# Side-chain swaps in a minibinder against a GIY-YIG domain protein

The target is a GIY-YIG domain-containing protein from Desulfovibrionaceae, and the sequence here may be one domain of it. Its binding site combines helical, strand and loop residues, which an 89-residue minibinder meets mainly with its fourth and fifth helices.

Target sequence: MSITIAGYPAEGPYTSTDDLEDRSGVYTILTRKDATEKWTVLDVGESKGLKSRVETHDRAGCWSRHSRGILGCAPHYTPNKQQAGRKEIEQAIRAKYNPACGER

Starting binder: QNMTAAEFFSKHFGKSDKELQKAFEEWLKTGSKKAAEEFIKLAAKYNPKVAFDLAQLLSNEDLSEKAKENGWKVFDEYLAERKKKKKKQ

Here is the predicted structure of the unmutated complex.
Amino acid sequence: MSITIAGYPAEGPYTSTDDLEDRSGVYTILTRKDATEKWTVLDVGESKGLKSRVETHDRAGCWSRHSRGILGCAPHYTPNKQQAGRKEIEQAIRAKYNPACGER
Amino acid sequence: QNMTAAEFFSKHFGKSDKELQKAFEEWLKTGSKKAAEEFIKLAAKYNPKVAFDLAQLLSNEDLSEKAKENGWKVFDEYLAERKKKKKKQ
């Protein structure tokens, strides 16, 4: 299953971390009430160990508070990018959707 | 469909001692803030890799509204305190 986020292809969204790989990438956290609703972007970030980052994330409380019933994680893996390239993608997604989490 | 509360506990804490299981069951039964605090603190120590799946569980209709609300509050407080400790270093 796949979606496109700000022009970047992503897998899922997945409803558990079991389907994530611990690879370099940009992860987007999403929510919806049910399968008939479009996903809303809650958060975005980058890591060279995507699964580990999502599994231990400091903002997961914000995700739970803003959840509409279903949370999803959509990874965009970047095997050929360093942190600067990943941050560029992260910022593009954040600029397009202005997500509720990641603000103070 | 999302994991049930029992499936969540079995997946992440199935080999844990009785203290963690008792805290989880008390939180589910009563919804009390104190029980949520005990569970989340012990759970994070036992398996720190449950942030996303716990956030998903807290959205699940299997939990009472009181358990969810106190769970969200306690989870936010725990994560915020953890973040502050990282920044004070």

Every structure and every effect on binding below comes from computation, not from an experiment. Each mutant is built on the running best, initially the starting binder.

## F to Y at position 75

Relative to the running best, F to Y at position 75 is predicted to weaken the association greatly. Binder F75, in helix 5, lies against target A60 and G61, whereas the mutant cannot be placed reliably. Such small residues let a ring approach the backbone closely, perhaps leaving no room for a hydroxyl. F75 stays.

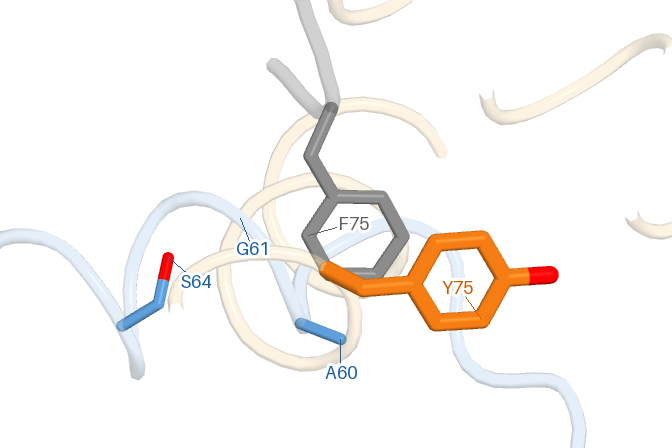
F to Y at position 75, overlaid on the earlier pose near target A60, G61 and S64, with the old side chain gray, the new one orange and target residues blue. Here and below, any dashes link polar atoms that lie close in one sampled model; only those that persist from model to model count as bonds in the text.

## K to A at position 49

With K to A at position 49 in place, the binder is expected to underperform the running best. Both residues touch target E55 from a binder loop, but binder D76 loses contact with target G61. Lysine's positive charge may suit the acidic E55, and it is retained.

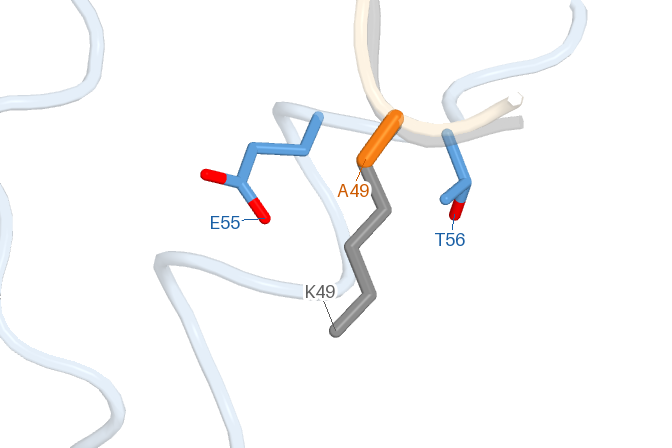
K to A at position 49, beside target E55 and T56.

## F to K at position 52

The F to K swap at position 52 is predicted to leave the binder far less able to bind. Binder F52, in helix 4, nestles among target T15, S16, T17, I29, V54, W63, L71, G72 and C73. Lysine yields no trustworthy complex, probably because burying a charge in this largely nonpolar pocket is costly. F52 stays.

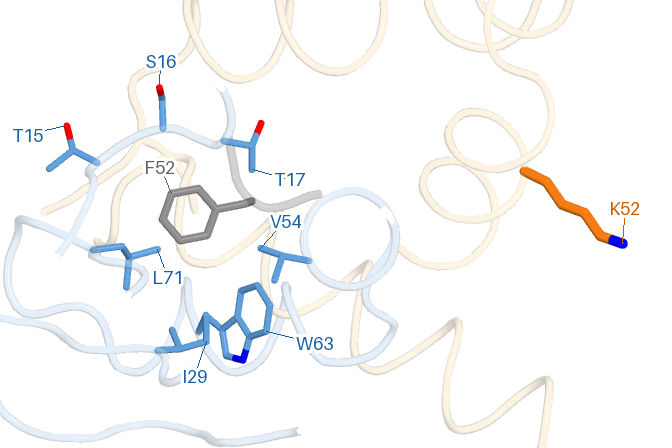
F to K at position 52, overlaid on the earlier pose among target I29, V54, W63 and L71.

## W to I at position 72

Here the swap is W to I at position 72, and the modelled binding is much tighter than that of the running best. In helix 5, tryptophan rests on target R65, while isoleucine reaches both S64 and R65. The compact, branched side chain may seat more easily against this target helix. The mutant becomes the running best.

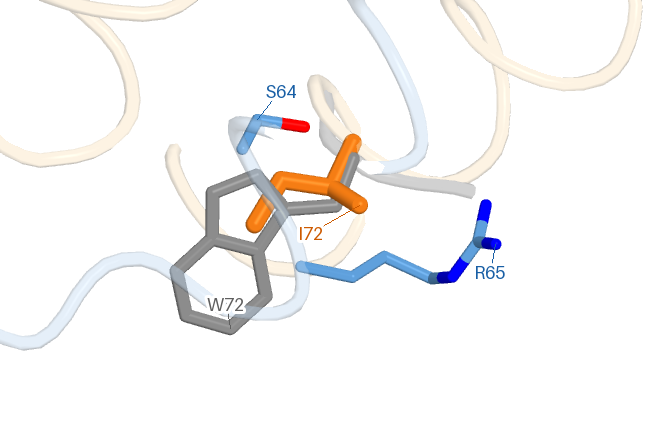
W to I at position 72, beside target S64 and R65.

## F to H at position 52

Relative to the running best, F to H at position 52 weakens the computed association. Histidine keeps target T17 and V54 and adds packing and a backbone hydrogen bond with E55, but loses the rest of the pocket, including I29, W63 and L71. A smaller, more polar ring seems to fill it poorly. The swap is dropped.

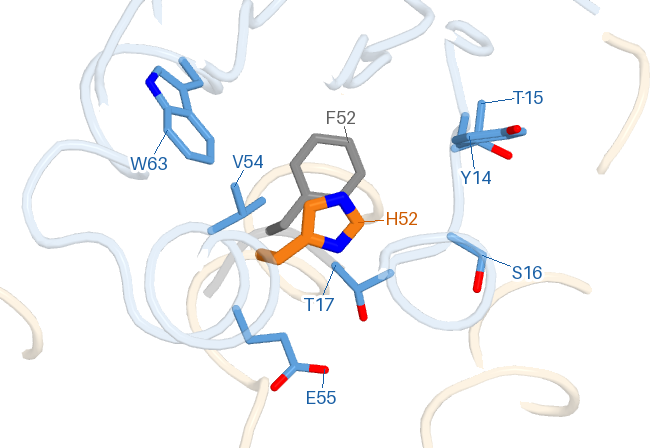
F to H at position 52, near target T17, V54, E55 and W63.

## R to L at position 82

With R to L at position 82, predicted binding falls below the running best. From helix 5, binder R82 hydrogen-bonds to the backbone of target T56 and forms a salt bridge with target D58. Leucine can do neither and finds no lasting contact, and binder K86 also loses its bridge to D58. R82 stays.

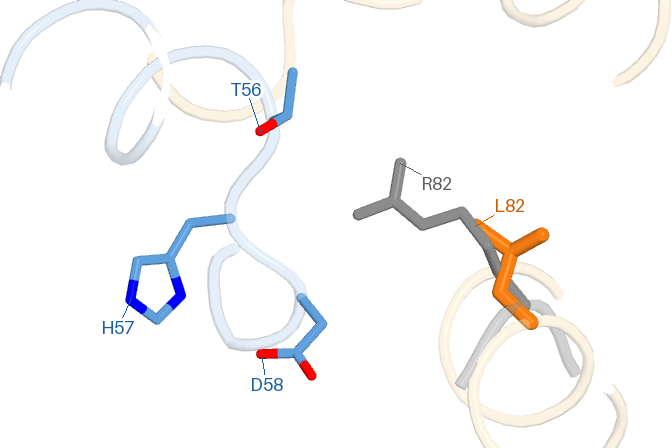
R to L at position 82, near target T56, H57 and D58.

## Q to N at position 56

The Q to N swap at position 56 is expected to leave the binder about as able to bind. Both amides, in helix 4, touch target L71 and hydrogen-bond to the backbone of target T15 and L71, so the shorter one apparently suffices. New hydrogen bonds from binder K11 and D53 to target S16 bring no evident gain. Q56 is kept.

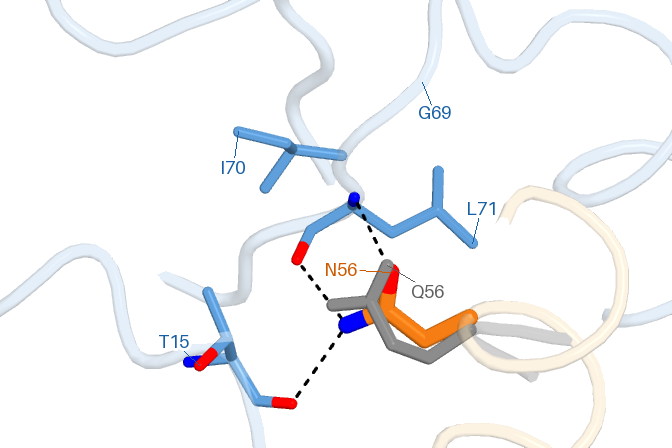
Q to N at position 56, near target T15, G69, I70 and L71.

## F to L at position 52, D to N at 53, K to R at 83

This mutant combines F to L at position 52, D to N at 53 and K to R at 83, and is modelled as a far looser binder. Leucine retains target S16, T17, V54 and W63 but loses T15, I29 and L71 through C73. Binder N53 keeps the hydrogen bond to the target T17 backbone, and position 83 still only grazes target D58. An underfilled pocket is plausible, although the swaps are not separated. None is kept.

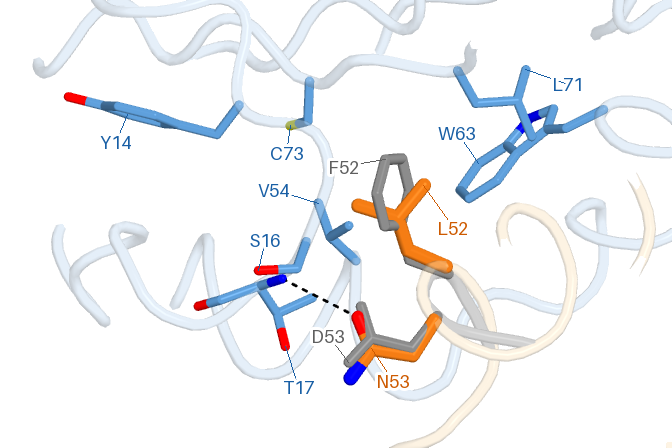
F to L at position 52 and D to N at 53, near target S16, T17, V54 and W63.

## A to Y at position 51

Relative to the running best, A to Y at position 51 weakens the predicted association. This helix 4 residue keeps its backbone hydrogen bond with target E55 and its contact with T56, and now reaches H57. However, binder R82 loses its hydrogen bond to target T56, suggesting that the ring crowds it. A51 stays.

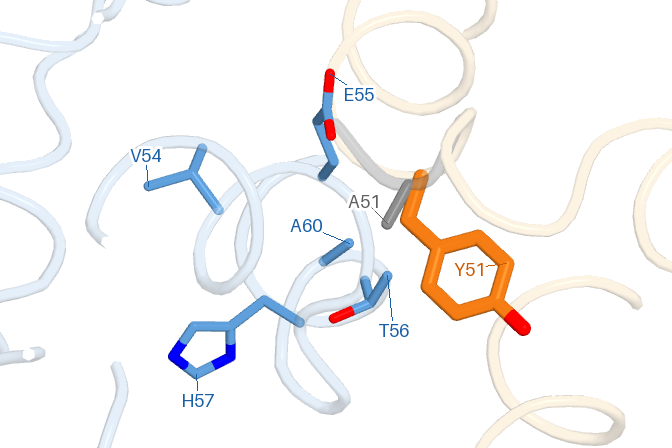
A to Y at position 51, beside target E55, T56 and H57.

## F to K at position 52, alongside I72

With F to K at position 52 now in the binder carrying I72, computed binding falls far short of the running best. Phenylalanine's pocket contacts again give way to an uncertain placement, consistent with a penalty for burying charge. The swap is discarded.

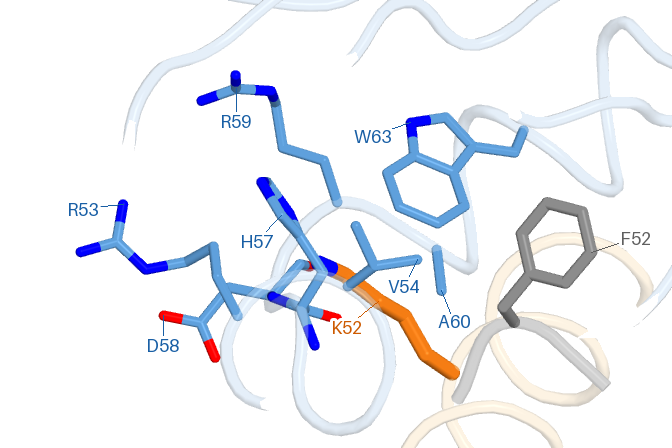
F to K at position 52, overlaid on the earlier pose, with target V54, H57, D58 and W63.

## K to Y at position 83

The K to Y swap at position 83 leaves predicted binding about the same. In helix 5, lysine only brushes target D58, while tyrosine lies against D58 and R104. Added contact at this edge seems to matter little, and K83 remains.

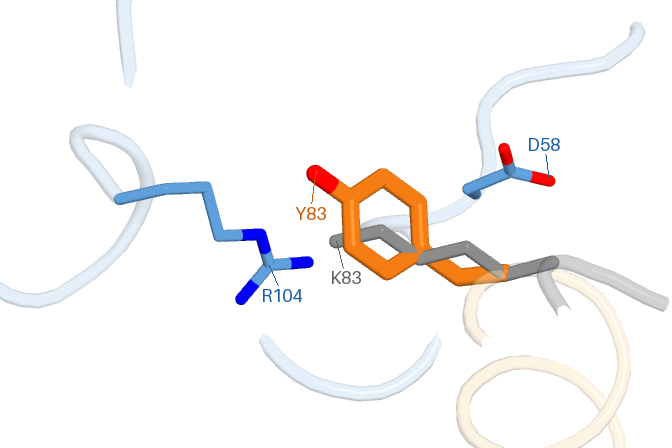
K to Y at position 83, beside target D58 and R104.

## D to E at position 76

The swap is D to E at position 76, and the result is a tighter predicted binder than the running best. Both acids, in helix 5, touch target G61 and R65 and form a salt bridge with R65. The contacts do not explain the gain, though the longer side chain may ease the bridge's geometry. This becomes the running best, carrying I72 and E76.

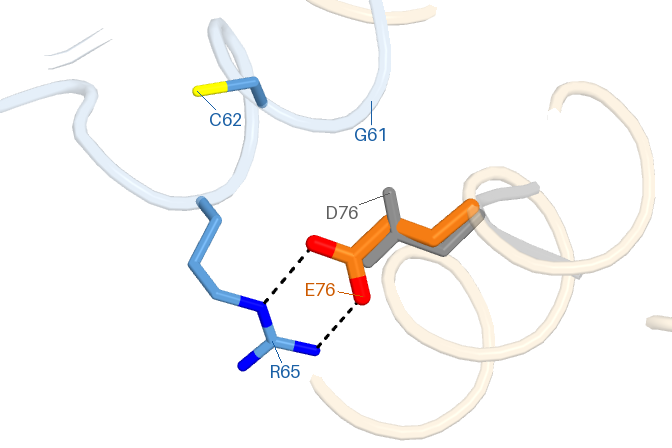
D to E at position 76, near target G61, C62 and R65.

## K to E at position 49, F to I at 52, E to D at 76

Together, K to E at position 49, F to I at 52 and E to D at 76 greatly weaken the predicted association. No dependable arrangement emerges from which to read new contacts. The swaps put an acid near target E55, take the ring out of the pocket and shorten the partner of target R65. Any could contribute, and all are dropped.

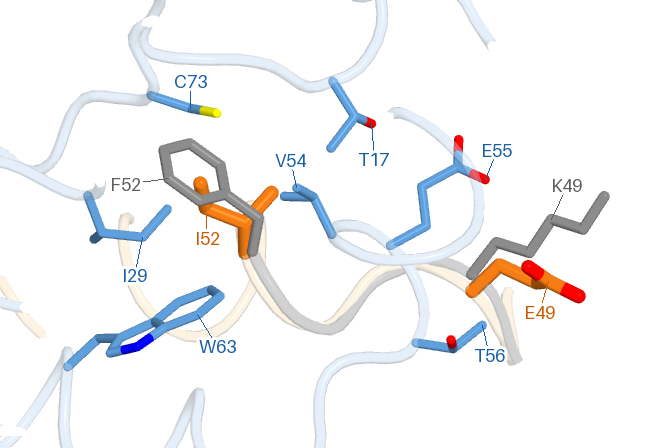
F to I at position 52 and K to E at 49, with target I29, V54, E55 and W63.

## S to E at position 10

With S to E at position 10, the binder is expected to roughly match the running best. Neither residue holds a contact with the target from helix 1, which probably explains the indifference. S10 stays.

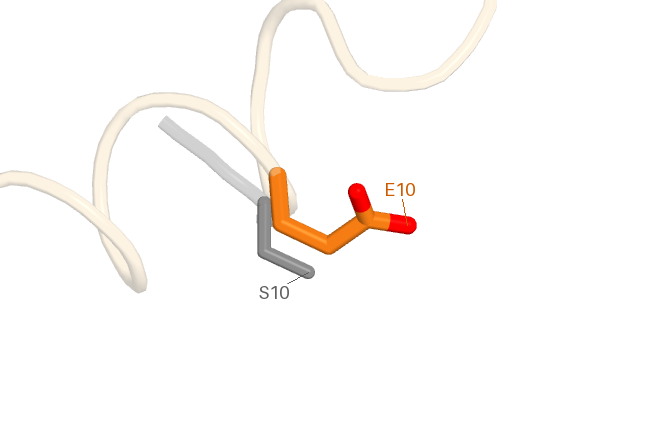
S to E at position 10, with no target residue close enough to draw.

## P to Q at position 48

The P to Q swap at position 48 is modelled as leaving the binder about as able to bind. Either loop residue merely skims target E55 and T56. Elsewhere, gains and losses may cancel: for example, binder H12 gains hydrogen bonds to target S16 and D18, while binder K11 loses its salt bridge to D18. P48 is kept.

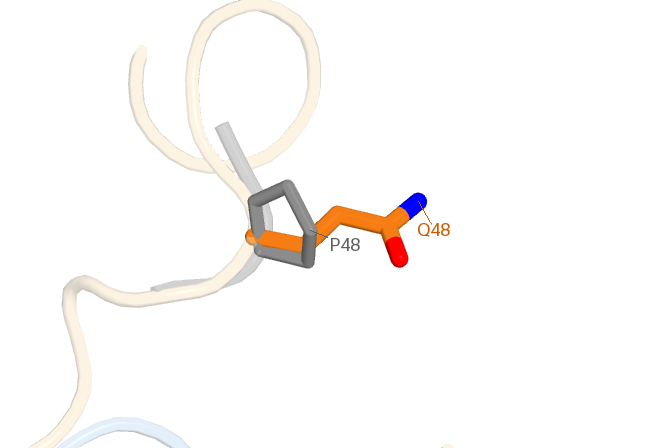
P to Q at position 48, with no target residue near enough to show.

## F to R at position 75

The mutant with F to R at position 75 is predicted to bind far more loosely than the running best. Phenylalanine covers target A60 and G61, but arginine gives no credible placement. As with tyrosine, a longer, more polar side chain seems ill suited to this close-fitting patch. F75 stays.

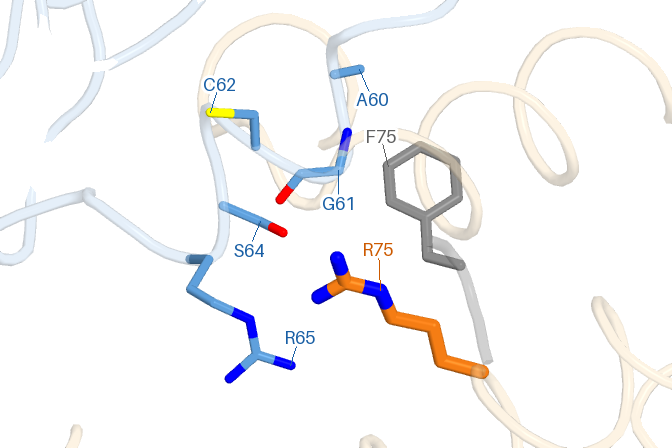
F to R at position 75, overlaid on the earlier pose near target A60, G61, S64 and R65.

## R to Y at position 82

Relative to the running best, R to Y at position 82 weakens the computed association. Like leucine, tyrosine gives up the bonds to target T56 and D58 and makes no stable contact of its own. Binder K83 replaces K86 in bridging to target D58, apparently without making up for the arginine. R82 is retained.

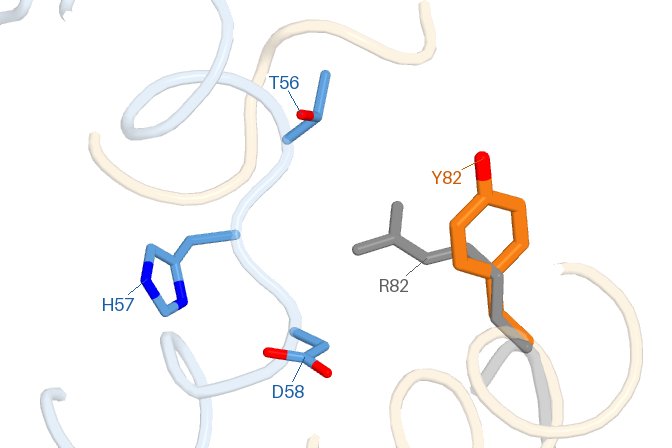
R to Y at position 82, near target T56, H57 and D58.

## V to K at position 50, D to E at 53, E to R at 61

With V to K at position 50, D to E at 53 and E to R at 61, the binder is predicted to outbind the running best. Binder E53 keeps aspartate's contact with target S16 and its hydrogen bond to the T17 backbone, adding packing and a further hydrogen bond with T17. In a binder loop, R61 reaches target K33 and G69, where glutamate had no persistent contact.

There are apparent costs. Binder K50 loses valine's backbone hydrogen bond with target E55, and binder K11 loses its bridge to target D18. Like charges also meet, with binder E53 near target D18 and binder R61 near target K33. The new contacts may outweigh these, but no single swap can be credited. All three are carried forward.

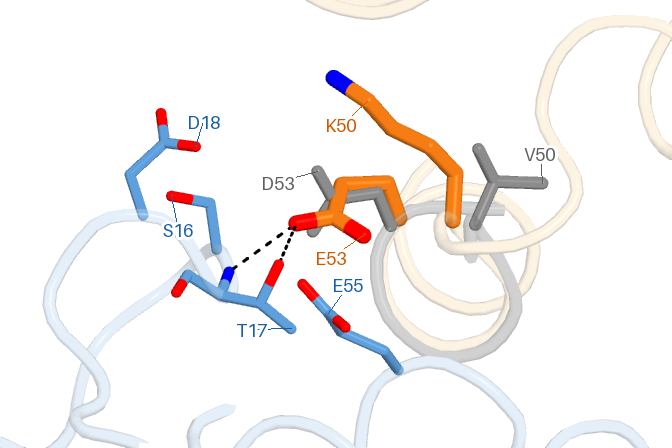
D to E at position 53 and V to K at 50, near target S16, T17, D18 and E55.

## The resulting binder and what the target favors

The overall best carries V to K at position 50, D to E at 53, E to R at 61, W to I at 72 and D to E at 76. It is predicted to bind far better than the starting binder, with a confidently modelled interface.

Final binder: QNMTAAEFFSKHFGKSDKELQKAFEEWLKTGSKKAAEEFIKLAAKYNPKKAFELAQLLSNRDLSEKAKENGIKVFEEYLAERKKKKKKQ

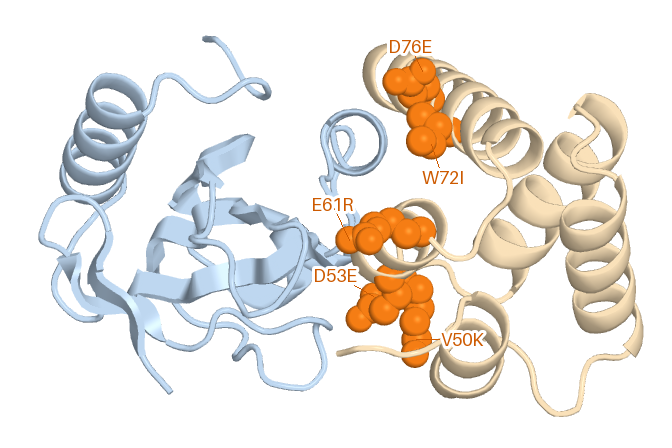
The whole final complex, with the target pale blue, the binder pale orange and side chains that differ from the start as orange spheres.

The predictions favor two phenylalanines on the binder: F52 in the pocket lined by target I29, V54, W63 and L71, and F75 against target A60 and G61. Along that target helix, they prefer isoleucine to tryptophan at binder position 72, and glutamate to aspartate at 76, opposite target R65.

Around this core they favor binder R82 for bonding to target T56 and D58, lysine at 49 beside target E55, and a small residue at 51. Either amide serves at binder position 56, while K50, E53 and R61 are supported only as a set. The swaps tried alone at peripheral binder positions 10, 48 and 83 make little difference. The predictions argue against polar or charged replacements at 52 and 75, a bulky ring at 51, and uncharged replacements at 49 or 82.